Interviewer: The site on this target, a thioredoxin domain-containing protein from Piscirickettsiaceae, features a phenylalanine amid charged side chains. The binder is an 84-residue minibinder.

Target sequence: MLKPIFLSTKMRQLSAVLTLSIALLSVNSDAHAGEILPLAVDLQKSGQIATKNKVPVVIFATATWCNYCKKLEQNILYPLLQTTDLENYAQFSQLVLDKSHWMMKDFNGSDIEMKTLGPKLGVIVAPTTLFFDGEGNQIADPIIGLTLEEFYPGNLERAINQALAKLGNDKRVDIYKMVEESKVNYQPQ

Starting binder: MKVVDFKVKDENGELQPVRAIISLDEGNALVINYKGKILEIPISDKEDTERQLKYIKKRNKEEPSEDKRAAIKALENILKEFDK

How do they meet?

Designer: All structures and outcomes here are computed, not measured. That phenylalanine, target F151, touches binder I41 on strand 4, Q52 and I56 on helix 1, and A71 on helix 2. Around it, the binder forms salt bridges with target E150, E157, R158, D174 and E180. Each variant is compared with the parent sequence, meaning the best design so far.

Interviewer: Start with E to T at position 40, R to E at 51, Y to F at 55 and I to V at 56. How does that compare?

Designer: It probably underperforms the parent sequence by a wide margin. The binder adopts a different pose, with the edited residues against target W65, L97, I124 and I144. Binder R51 loses its salt bridges to target E157 and D174, and a glutamate would plausibly be repelled there, though no edit is isolated.

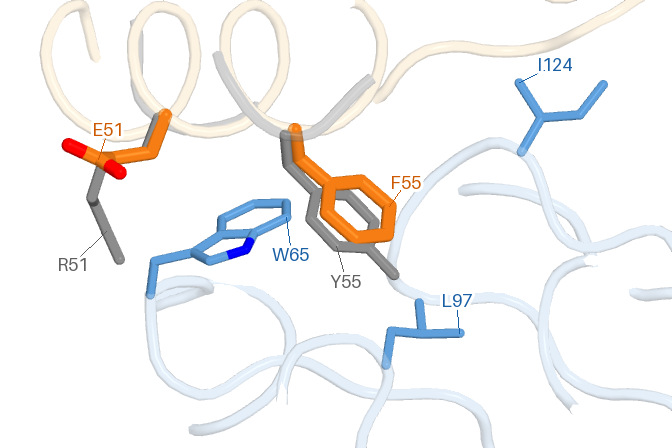
Y to F at 55 and R to E at 51 near target W65, L97 and I124, with the old binder laid onto the new pose; old side chains are gray, new ones orange and target residues blue. In every panel, a dashed line is a polar contact in that particular model; the description keeps to bonds found in a majority of the models.

Interviewer: Is I to L at position 41 likely to gain or lose affinity?

Designer: Likely to lose it. Both side chains rest against target F151, so the contacts don't explain the drop. Isoleucine's branching near the backbone may suit the strand better.

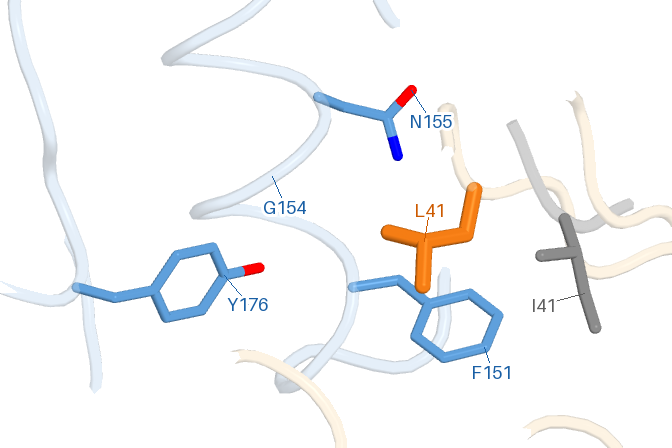
I to L at 41, with target F151, G154, N155 and Y176.

Interviewer: Which way does binding move with L to A at position 39 and P to G at 42?

Designer: Sharply downward in the prediction, with no reliable placement of the binder. On strand 4, L39 grazes target T147 and L148, and P42 lies against target R158. Both edits remove hydrophobic surface, and glycine may also loosen the strand.

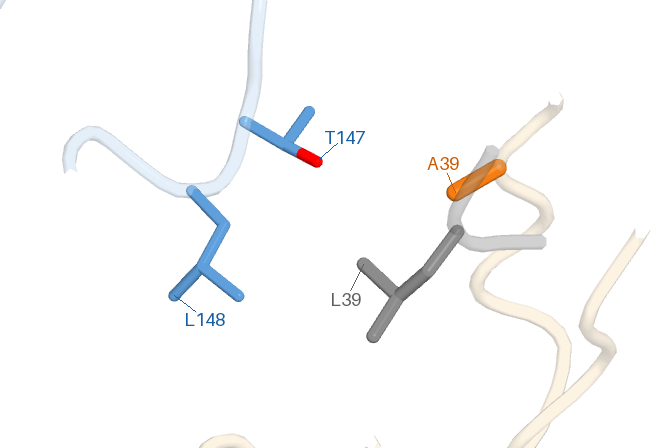
L to A at 39, laid onto the earlier pose, with target T147 and L148.

Interviewer: What's the verdict on K to F at position 37, Y to W at 55, K to S at 58 and A to F at 71?

Designer: Unfavorable: much weaker predicted binding, and no trustworthy pose. Binder Y55 normally nestles among target E150, P153, Y176 and V179, and A71 meets F151, so larger rings may not fit. Serine also cannot replace the salt bridge from binder K58 to target E180. The blame can't be divided.

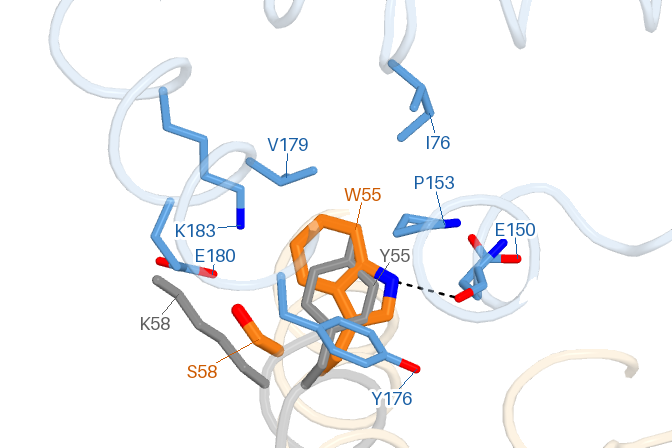
Y to W at 55 and K to S at 58, with target E150, P153, Y176, V179 and E180.

Interviewer: Is binding preserved with R to H at position 51, Q to F at 52, R to Y at 59 and A to F at 71?

Designer: No, it's predicted to be greatly reduced, and the pose is uncertain. The arginines being replaced pair with target E157, D174 and E150. Losing those charges while crowding new rings around target F151 could account for it.

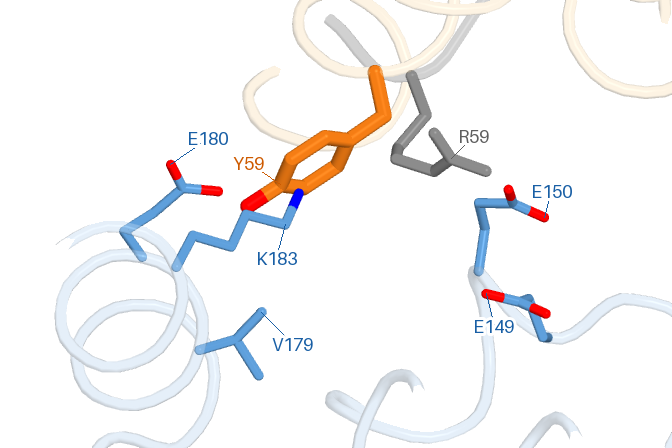
R to Y at 59, laid onto the earlier pose, with target E149, E150 and K183.

Interviewer: Do R to N at position 51 and K to R at 68 weaken binding?

Designer: Yes, severely, in the model, which finds no convincing arrangement. Asparagine is short and neutral, a poor substitute opposite target E157 and D174. Binder K68, on helix 2, pairs with target E150, and although arginine keeps the charge, either edit could be responsible.

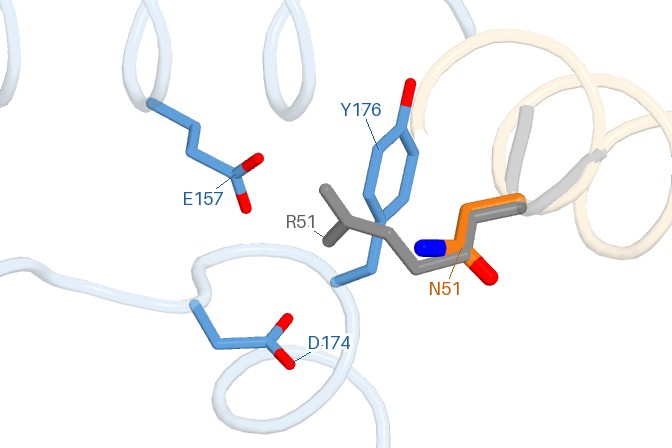
R to N at 51, laid onto the earlier pose, with target E157, D174 and Y176.

Interviewer: How do I to F at position 43 and R to K at 51 compare with the parent sequence?

Designer: This variant probably outperforms it, and becomes the parent sequence. Binder K51 keeps arginine's salt bridges to target E157 and D174 and its contact with Y176. F43, on strand 4, brushes target R158, where isoleucine had no lasting contact. Either edit could supply the gain.

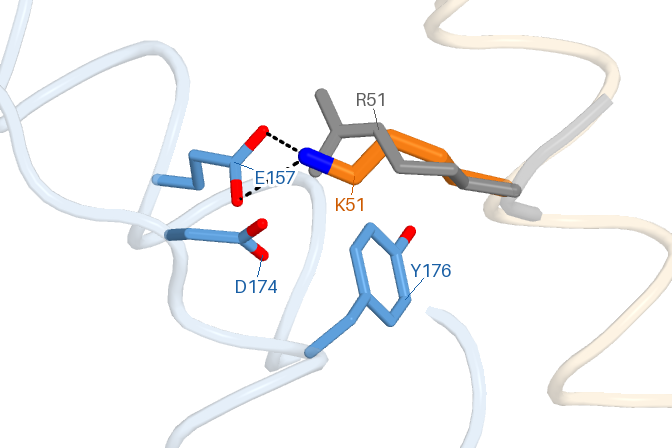
R to K at 51, with target E157, D174 and Y176.

Interviewer: Should K to R at position 68, alone, gain or lose affinity?

Designer: It's likely to lose a great deal. Arginine still lies against target E150 and forms the salt bridge, so the contacts offer no explanation. Perhaps its broader tip fits poorly. This edit may also have contributed when it accompanied asparagine at 51.

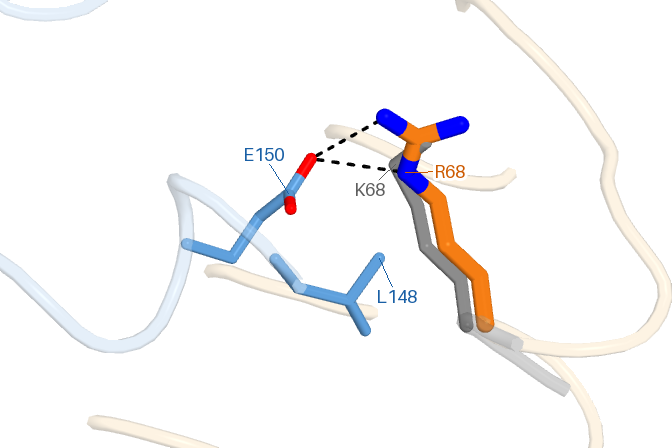
K to R at 68, with target L148 and E150.

Interviewer: What direction do you get from S to E at position 44, Q to S at 52, K to R at 58 and E to D at 62?

Designer: Downward: predicted binding deteriorates. Binder E44, in a loop, leans more on target R158, while S52 loses glutamine's light touch there. R58 keeps the salt bridge to target E180 but lies less snugly against it. D62 loses the bridge to target K183, plausibly because aspartate is shorter, though that edit isn't isolated.

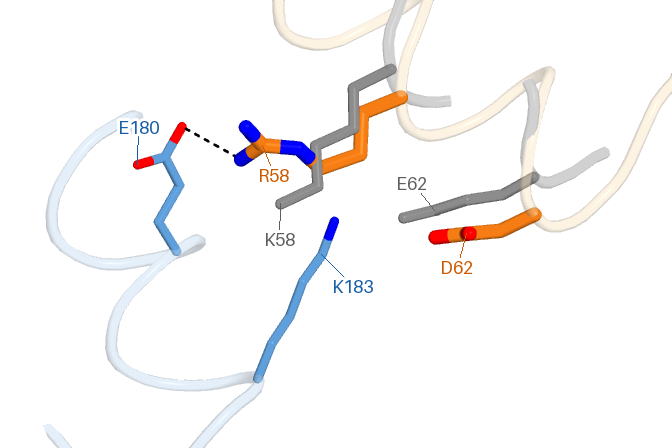
K to R at 58 and E to D at 62, with target E180 and K183.

Interviewer: And the verdict on F to M at position 43, K to E at 51, K to A at 58 and R to E at 59?

Designer: Strongly unfavorable for predicted binding, with no dependable pose. Helix 1 gives up the positive charges facing target E157, D174, E180 and E150. With acids at 51 and 59, attraction presumably turns into repulsion.

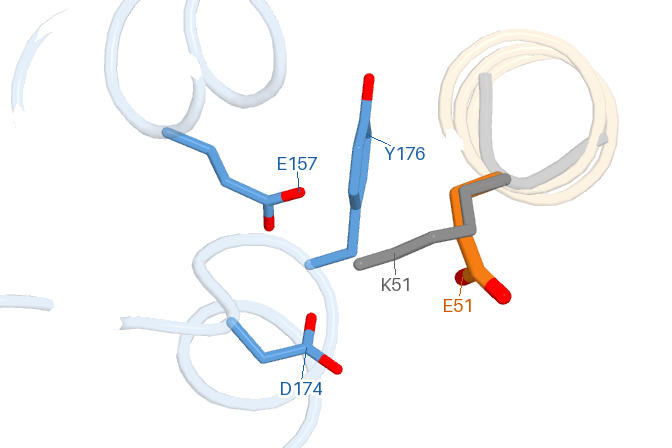
K to E at 51, laid onto the earlier pose, with target E157, D174 and Y176.

Interviewer: Does binding hold with L to A at position 39 and K to E at 58?

Designer: No, it's predicted to fall. Binder E58 now puts a negative charge beside target E180, a plausible cost, and residue 39 trades target L148 for F151. New contacts don't compensate: binder I38 makes a backbone hydrogen bond to target T147, binder R59 pairs with target E149, and binder L75 reaches F151.

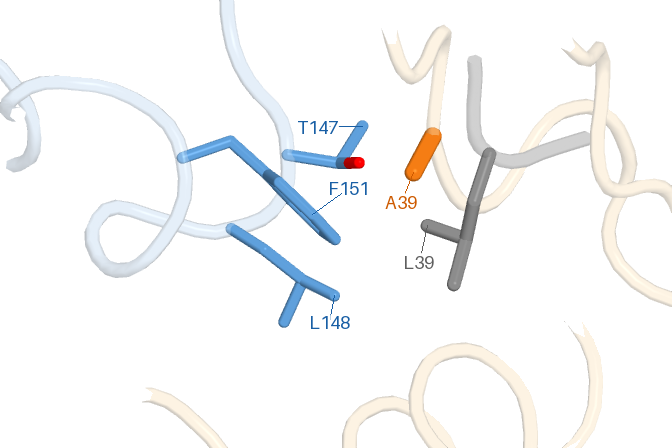
L to A at 39, with target T147, L148 and F151.

Interviewer: Does P to N at position 42 weaken binding?

Designer: No, it's predicted to strengthen it, and the edit joins the parent sequence. The backbone hydrogen bond to target R158 remains, while proline's packing against that residue disappears. The contacts don't explain the gain, but asparagine may let the strand settle more comfortably.

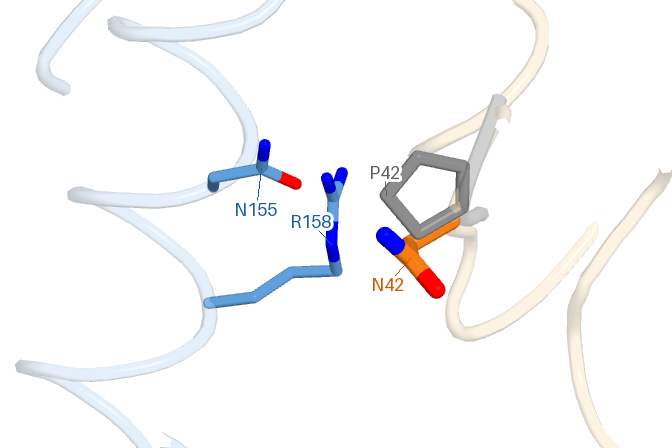
P to N at 42, with target N155 and R158.

Interviewer: How does the variant with N to Q at position 42, D to Y at 48, R to Y at 59 and A to V at 71 compare?

Designer: It probably falls far short of the parent sequence. Binder Q42, Y48 and Y59 hydrogen-bond to target P142, N161 and E180 respectively, and V71 adds target L148. But the salt bridges from 48 to target R158 and from 59 to target E150 vanish, and binder Y55 leaves target E150, P153 and V179. The new contacts seem a poor exchange.

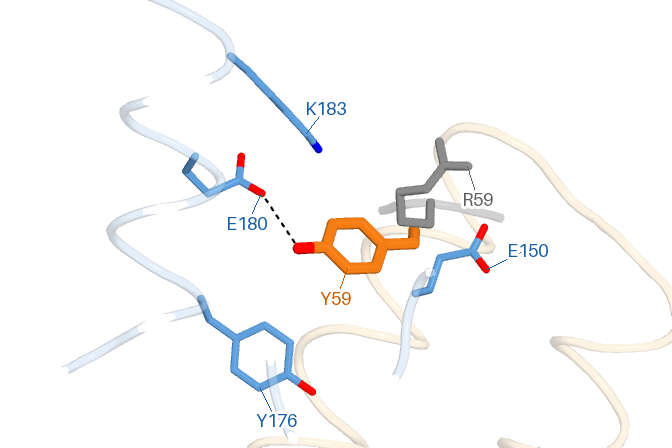
R to Y at 59, with target E150, Y176, E180 and K183.

Interviewer: Gain or loss for K to H at position 51?

Designer: A large loss of affinity is likely. Histidine still touches target Y176, but the salt bridges to E157 and D174 are gone. Since this edit stands alone, it is good evidence that the position needs a long, positively charged side chain; histidine is shorter and mostly neutral.

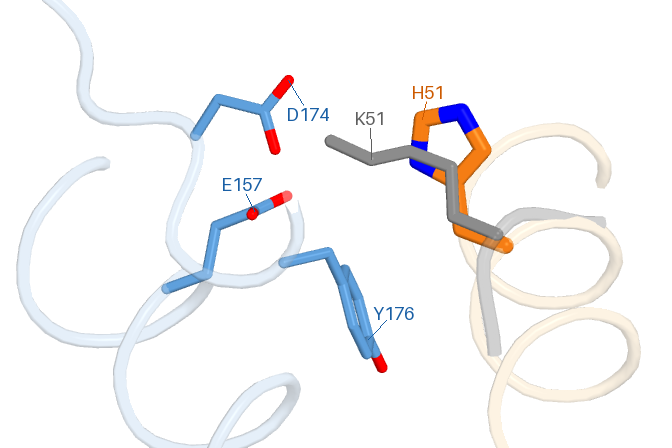
K to H at 51, with target E157, D174 and Y176.

Interviewer: Which direction for Q to R at position 16, I to V at 32, L to F at 75 and N to A at 77?

Designer: Upward: predicted binding improves, and all four edits enter the parent sequence. F75, on helix 2, settles against target F151, which leucine doesn't steadily reach in the previous design. That aromatic pairing is a plausible cause, but the other edits, which make no lasting target contact, could help through the fold.

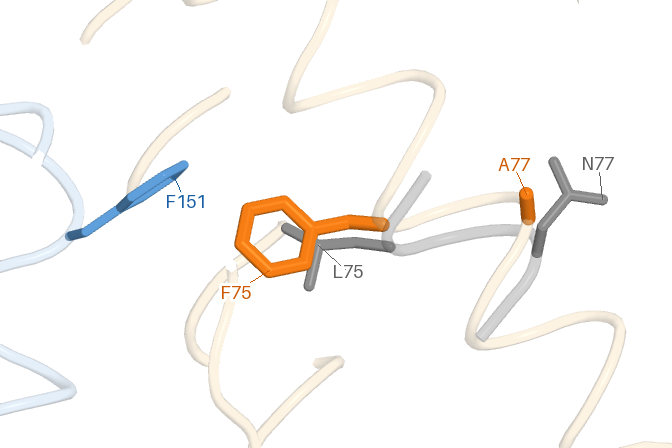
L to F at 75 and N to A at 77, with target F151.

Interviewer: What's the verdict on D to N at position 48 and K to N at 68?

Designer: Unfavorable: binding is expected to be far weaker, and the pose is unresolved. Neutralizing binder D48 would ease its repulsion with target E157, but sacrifices the salt bridge to R158. Binder N68 likewise cannot form one with target E150. Either loss could matter.

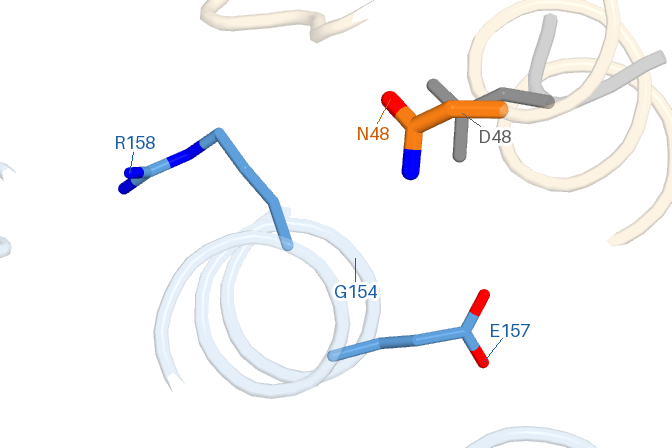
D to N at 48, with target G154, E157 and R158.

Interviewer: Is binding preserved with L to K at position 39, I to Y at 41, I to Q at 56 and E to V at 62?

Designer: No, it's predicted to drop steeply, without a credible pose. Binder L39 and I41 cover the hydrophobic patch at target L148 and F151, where a charge or bulky polar ring probably fits badly. The variant also makes the contact from 56 to target E150 more polar and removes the acid facing target K183.

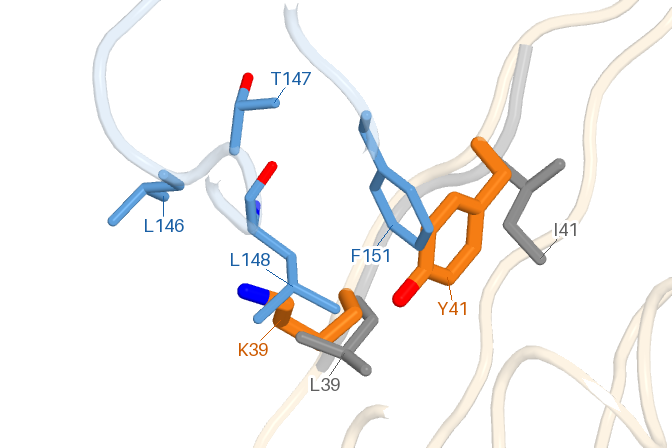
L to K at 39 and I to Y at 41, laid onto the earlier pose, with target L146, T147, L148 and F151.

Interviewer: Which design is best overall?

Designer: The one carrying R16, V32, N42, F43, K51, F75 and A77. It is predicted to bind far better than the start, with a confidently modelled interface.

Final binder: MKVVDFKVKDENGELRPVRAIISLDEGNALVVNYKGKILEINFSDKEDTEKQLKYIKKRNKEEPSEDKRAAIKAFEAILKEFDK

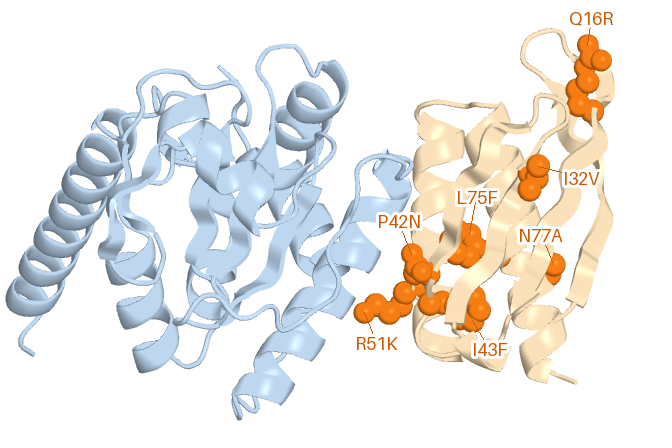
The final complex, with the target pale blue, the binder pale orange and side chains that differ from the start as orange spheres.

Interviewer: So what does this target want from a binder?

Designer: The predictions favor a hydrophobic cradle for target F151, built from binder L39, I41, a small A71 and F75. Binder Y55 lies against target E150, P153 and Y176, with I56 also against E150, and asparagine beats proline at 42.

Around that core, they favor complementary charges: binder K51 for target E157 and D174, K58 for E180, R59 and K68 for E150, D48 for R158, and E62 for K183.

Single edits argue against leucine at 41, histidine at 51 and arginine at 68. Combined edits suggest, less directly, avoiding acids at 51, 58 and 59, glycine at 42, bulky rings at 71 and charge within the cradle.